Designing a minibinder against a Pseudoalteromonas negative transcriptional regulator

The target is a negative transcriptional regulator from Pseudoalteromonas, possibly one domain of the full protein.

Target sequence: MYPPAHYQSDNTALLNTLVAEFPLATVMFQQDNSGWPHISHLPFIWHDGKLLGHLSRAHPLALELNRQETTIKLIFNGPDGYISPNYSQQEQKVPTWNYAKLVVDGSAKSVSEPQEKIALMTVISDHFEHQLAQQFATQPWLMSALSTPNLSAMLNAISVFTIEVTALHGHLKLSQNKSAVTVGKICQQLTKHQQPALARIIKMAQA

Starting binder, 67 residues: GRPVPIYALDDDGQVVAALNRFDDDDRARRREEIDLTDDDGRLRRARLALAVTTSSGHEVVVYRIID

Co-folded model of the target and the binder:
Amino acid sequence: MYPPAHYQSDNTALLNTLVAEFPLATVMFQQDNSGWPHISHLPFIWHDGKLLGHLSRAHPLALELNRQETTIKLIFNGPDGYISPNYSQQEQKVPTWNYAKLVVDGSAKSVSEPQEKIALMTVISDHFEHQLAQQFATQPWLMSALSTPNLSAMLNAISVFTIEVTALHGHLKLSQNKSAVTVGKICQQLTKHQQPALARIIKMAQA
Amino acid sequence: GRPVPIYALDDDGQVVAALNRFDDDDRARRREEIDLTDDDGRLRRARLALAVTTSSGHEVVVYRIID
């Protein structure tokens, strides 16, 4: 089960959609107490009840993970958009932004064993390649097609890590307090204005 | 058939074989120990180290060289 059971809610499908469809998270961690946190943008997937990520071994997070298990915050960024009062023929009278974000608190730990690293890198590439192939009816690329020197070079150049999630928070502004009629008008205009992902997420929030 | 990615690692953790097994090679079950040909053309004995299933249902199998 990908989200831990204690974070499951009536919006579990929406939160899972944010990770699955918008996997490039903003990543923050504090290296010392005297400055701003490091901020990066890295993709994550659910695997065995934890979030799974990878990055260059030279990345500041990778260097910190060599020292210790690291407290980390992620933000998955779903669709967003400006909602004009015109979209609902002024049933919504004040302009606003709609957005969907998933904020994750967790603890990151590096994966050290080479057999686990190559297996997990294959899990990551399989996830994104099959997601792409399913969406566009194309053939996935297979990581096993790399030469063994290229596979070894990749393993030597990367850090693989998992995040044990301690808290999940949906930060959602999706017209949840508006009537079904008003939401229908907004979603119709968003689709017309080439923002169908936002319209879909707004509709998921109405369920 | 779906190919099953198979990797073999040496004692230093370097990849010495990367191949796909198809349904006719061992689709029903994994083998604890196998013979495989590495990139140098040498027949090697290897022991199962790890197998994981991806979210799309594919199996990834990793062996360690033991000869």

The site is mostly helical, spanning target residues P114 to Q134 and M143 to N156, and the binder meets it with strands and loops. All structures here are computed, and every outcome is judged from those models rather than measured. Each trial mutates the best design so far, called the reference, and is compared with it.

1. Does V15H+S55H make the design a weaker binder? Yes, far weaker in the prediction. In a binder loop, V15 rests against target I118, T148 and L151, and its backbone hydrogen-bonds to S152. The more polar histidine keeps only T148 and L151. In another loop, H55 retains serine's bond to target H127 and adds contacts with I45, W46, H47 and V123. Losing the fit at position 15 may outweigh those gains, but neither mutation is tested alone.

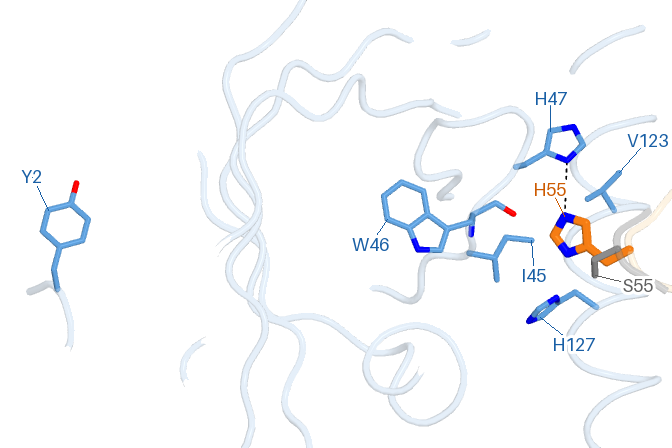
S55H near target I45, W46, H47, V123 and H127, with the old side chain gray, the new one orange and target residues blue. Throughout, dashed lines are the polar contacts of just the one model drawn; the text counts only contacts that most of the models share.

2. Does Y7K leave binding intact? No, predicted binding is severely impaired. On the binder's first strand, Y7 lies against target I118, S144 and L151 and hydrogen-bonds to T122 and the S144 backbone. With lysine, the model cannot place the binder reliably. A flexible, charged chain probably cannot replace a ring that covers nonpolar surface while offering a hydroxyl.

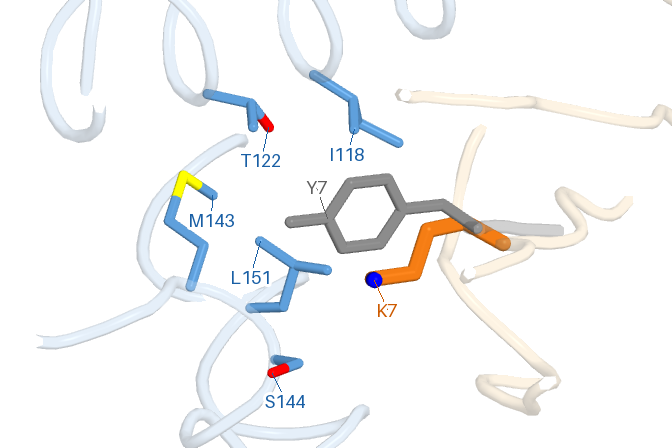
Y7K with target I118, T122, M143, S144 and L151.

3. Does G13A+V15F sacrifice binding strength? Yes, a great deal of predicted strength, and no dependable binding arrangement emerges. Binder G13 only grazes target P114 and L155, while V15 sits against I118, T148 and L151. Phenylalanine may be too bulky there, or the loop may need glycine's flexibility.

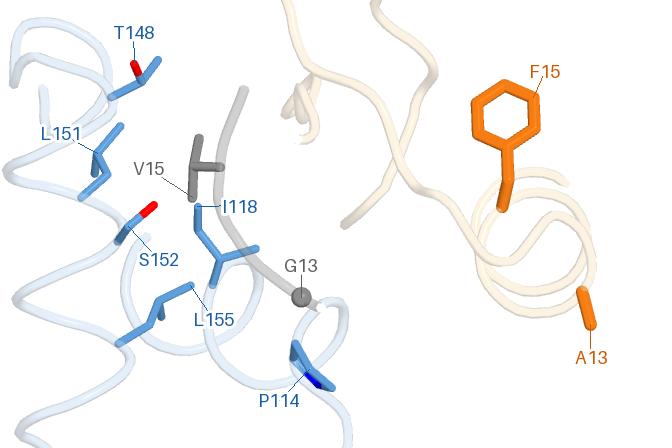
G13A+V15F laid onto the reference's pose, with target P114, I118, T148, L151, S152 and L155.

4. Does L19M+S55P undermine what the reference already does well? No, it is predicted to keep pace. Binder position 19, on the second strand, hardly reaches target S144 with either side chain. Proline at 55 trades a hydrogen bond to target H127 for packing against V123 and H127, so that bond appears replaceable. The reference stays.

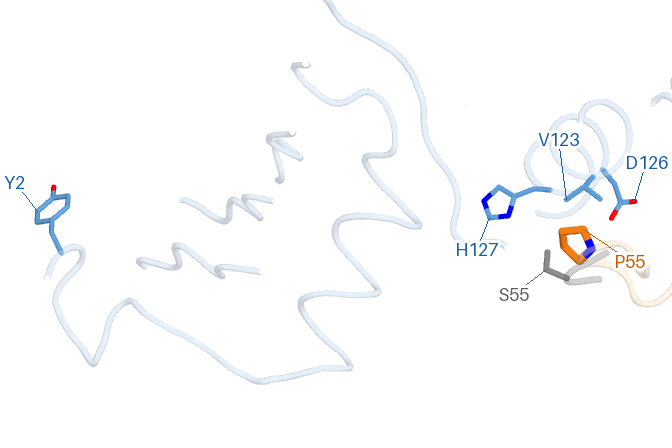
S55P with target V123, D126 and H127.

5. Would A18P tighten or loosen the grip on the target? Loosen it, the model suggests. On the binder's second strand, A18 brushes target S144, L146, T148 and L151, whereas proline makes no lasting contact. Binder Y7 also loses its hold on target S144, and binder Q14 its bond to N156. Proline lacks a backbone NH and may distort the strand, shifting its neighbours.

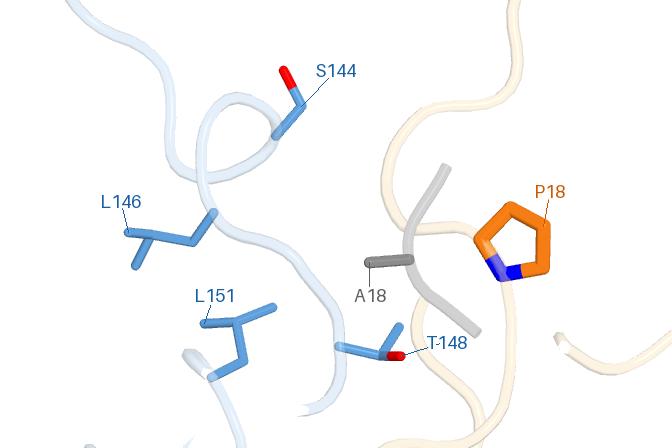
A18P with target S144, L146, T148 and L151.

6. Does Y7T+L9V weaken the binder? Yes, drastically in the prediction, leaving its placement uncertain. Both first-strand side chains shrink: Y7 had spanned target I118, T122, S144 and L151, and L9 had covered P114 and Q115. Given trial 2, losing the tyrosine is the likelier cause, though valine may contribute.

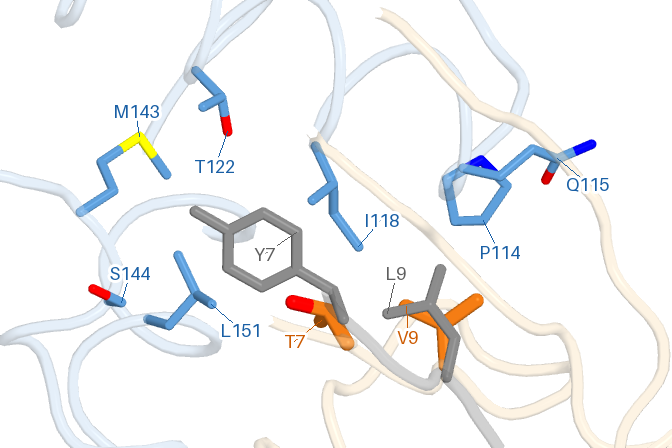
Y7T+L9V with target P114, Q115, I118, T122, S144 and L151.

7. Does binding come through A18M+V60T intact? No, it is predicted to suffer. Methionine presses on target S144 and T148, which alanine only skimmed, but binder N20 loses its bond to S144 and binder Y7 its bond to T122. On the fifth strand, V60 lies against target A119 and T122, while the more polar threonine scarcely meets T122. Crowding at 18 or lost nonpolar contact at 60 could be responsible.

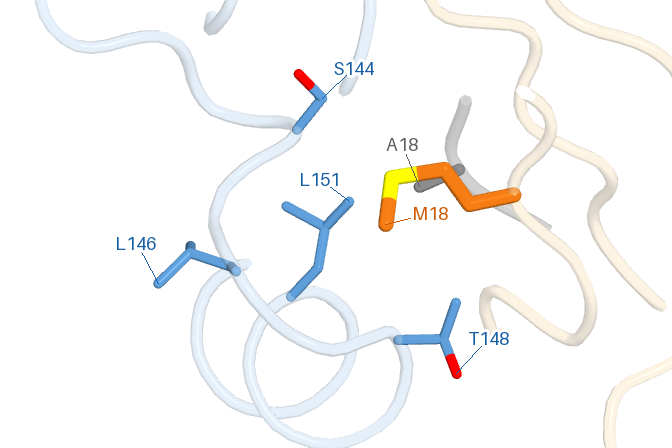
A18M with target S144, L146, T148 and L151.

8. Does V62L+R64Y give up binding strength? Yes, the predicted loss is large. Locally, the binder's fifth strand looks well placed: leucine keeps valine's contacts with target Q115 and I118, and tyrosine bonds to Q115 as arginine did, adding some packing. But binder Y7 loses both its hydrogen bonds and its packing on target S144. The added bulk may push the binder out of position.

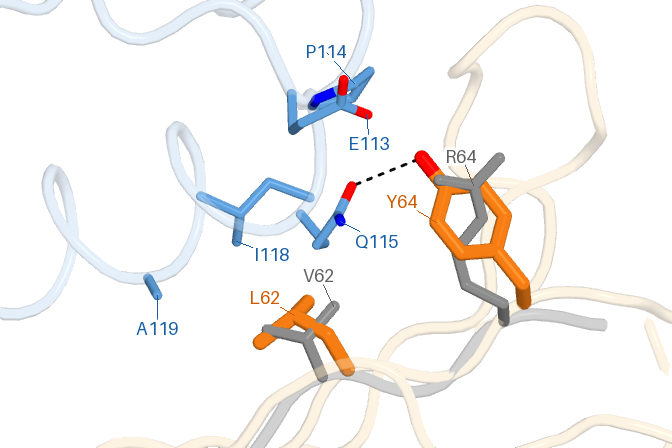
V62L+R64Y with target P114, Q115, I118 and A119.

9. Does R2F+A18E erode what the reference does well? Yes, predicted binding falls. Near the binder's N-terminus, R2 just reaches target H130, whereas phenylalanine settles on P140 and L142. Glutamate at 18 leans on target S144, more than alanine did, while binder Y7 and N20 lose their bonds to that serine. All three replacements of A18 disturb bonds to S144, suggesting that alanine suits this spot, although only proline is tested alone.

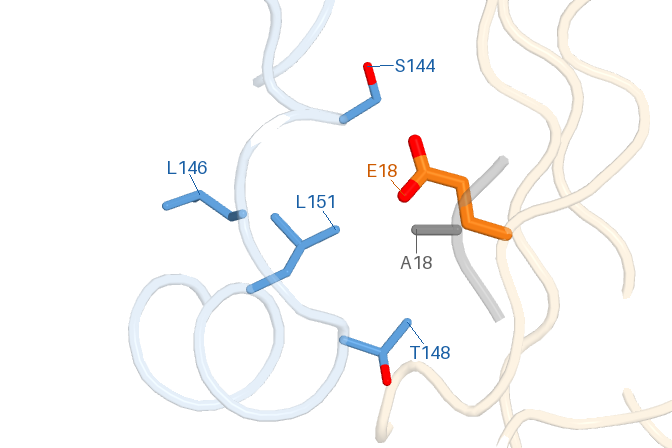
A18E with target S144, L146, T148 and L151.

10. Would L9Y+S56N tighten or loosen the grip? Probably neither, by the prediction. Tyrosine keeps the binder's contacts with target P114 and Q115, reaches I118 and bonds to Q115. In the loop, asparagine keeps serine's contacts with target D126 and H130 and adds a bond to the D126 backbone. Losses elsewhere may offset this, including the bonds from binder Y7 to target T122 and binder R64 to Q115. The reference is unchanged.

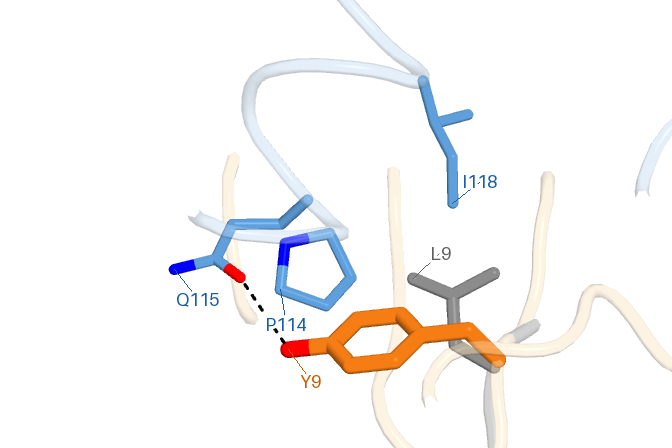
L9Y with target P114, Q115 and I118.

11. Does Q14R make this a weaker binder? No, predicted binding is about the same. The binder's loop glutamine touches target S152 and hydrogen-bonds to N156, while arginine only skirts S152. Binder P3 picks up contact with target L142. The N156 bond seems dispensable, but with no gain the mutation is not kept.

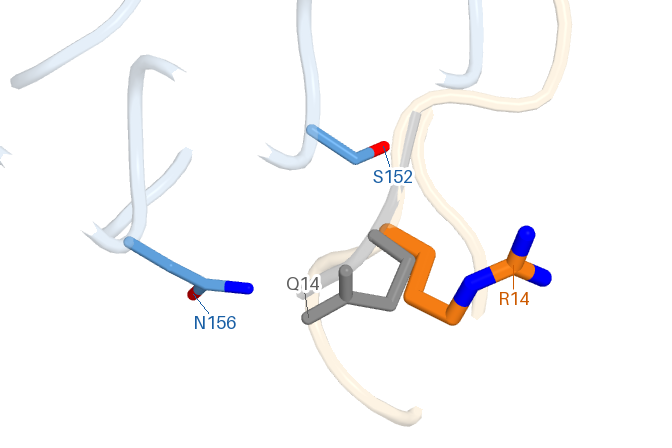
Q14R with target S152 and N156.

12. Does P5I leave binding intact? Yes, and it improves it in the prediction. The contacts do not explain why: both residues make only glancing contact with target T122 and S144, and binder Y7, Q14 and R64 each lose a hydrogen bond. Isoleucine suits strands better than proline and may steady the binder's first strand. P5I enters the reference.

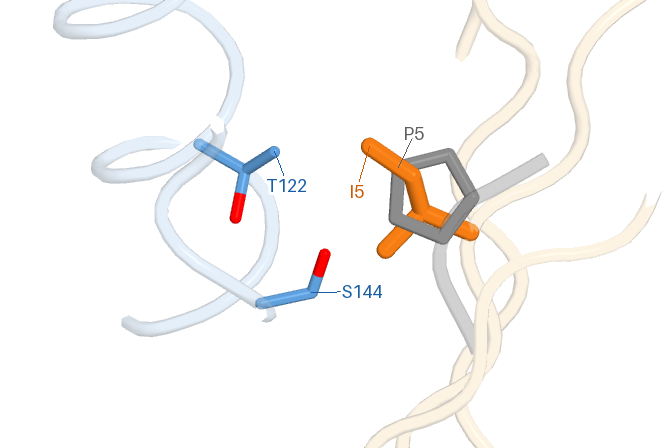
P5I with target T122 and S144.

13. Does L9F sacrifice binding strength? Yes, predicted strength drops. Phenylalanine keeps leucine's contacts with target P114 and Q115 and adds I118 and L155, while binder Q14 swaps packing on S152 for a hydrogen bond. These changes offer no clear cause. Tyrosine was tolerated here alongside S56N, so ring size alone is an unconvincing explanation.

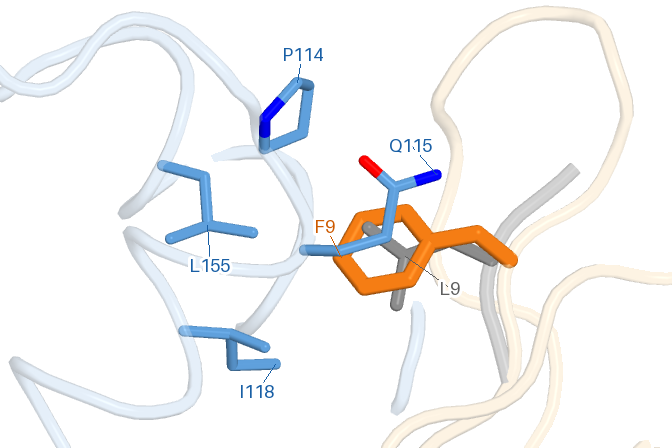
L9F with target P114, Q115, I118 and L155.

14. Does L50K undermine the reference? No, the two are predicted to bind about equally. On the binder's fourth strand, leucine covers target Q115 and E116. Lysine leaves Q115 but forms a salt bridge with E116, and binder H58 loses its bond to target D126. The charge pair may merely repay these losses, and leucine stays.

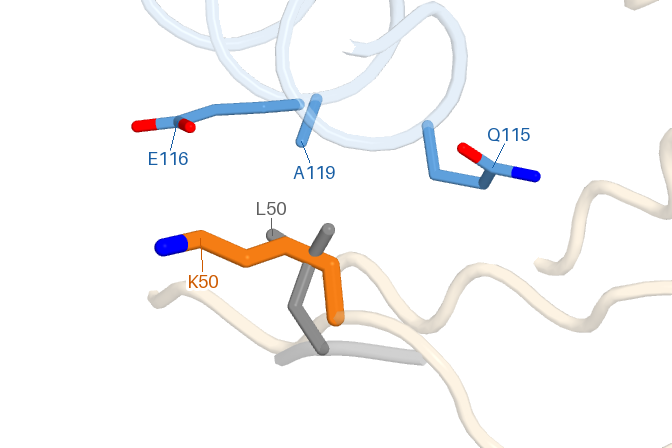
L50K with target Q115, E116 and A119.

15. Would P3L+S56Y tighten or loosen the grip? Tighten it, according to the model. On the binder's first strand, leucine grazes target L142, where proline had no stable contact. Tyrosine gives up serine's bonds to target D126 but spreads from H130 onto H127 and Q131, bonding to the Q131 backbone. Binder H58 gains contact with H130, and binder Q14 and R64 recover their bonds to N156 and Q115. The broad ring plausibly helps, though its share cannot be separated from leucine's. Both mutations are kept.

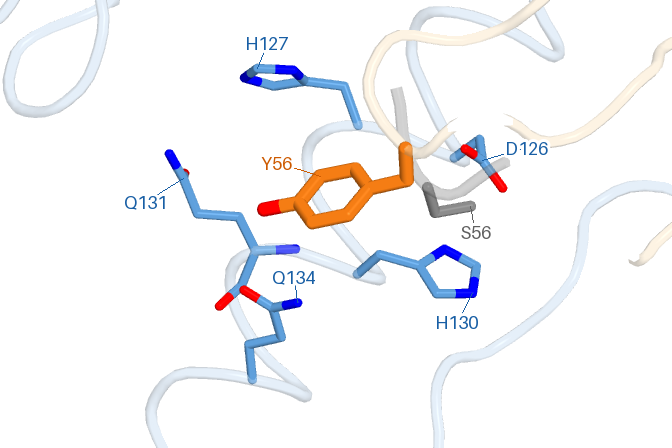
S56Y with target D126, H127, H130 and Q131.

The best design overall carries P3L+P5I+S56Y. It is predicted to bind better than the start, with a confidently modelled interface.

Final sequence: GRLVIIYALDDDGQVVAALNRFDDDDRARRREEIDLTDDDGRLRRARLALAVTTSYGHEVVVYRIID

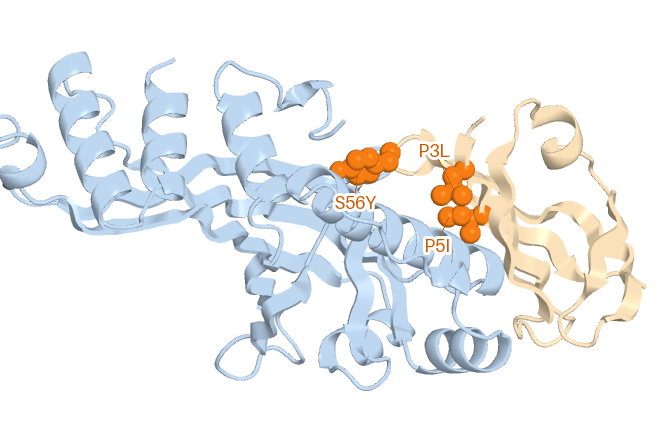
The final complex, with the target pale blue, the binder pale orange and side chains that differ from the start as orange spheres.

What does this target want from a binder? The predictions favor tyrosine at binder position 7, set among target I118, T122, S144 and L151. Around it they favor compact nonpolar side chains: L9 on target P114 and Q115, V15 by I118 and L151, A18 beside S144, and V60 and V62 along the helix bearing A119. Polar binder residues complete the modelled interface, with T54 and H58 bonding to target D126, N20 to S144 and D39 to T148. Isoleucine is preferred to proline at binder position 5, as is the pairing of L3 with an aromatic Y56 against target H127, H130 and Q131. Binder positions 14, 50 and 55 tolerate some change.

The predictions argue against replacing binder Y7, or placing proline at 18 or phenylalanine at 9. Less certainly, because the mutations come in pairs, they disfavor extra bulk at 15, 18, 62 and 64. New contacts alone do not ensure better predicted binding, especially when they come at the expense of those made by Y7.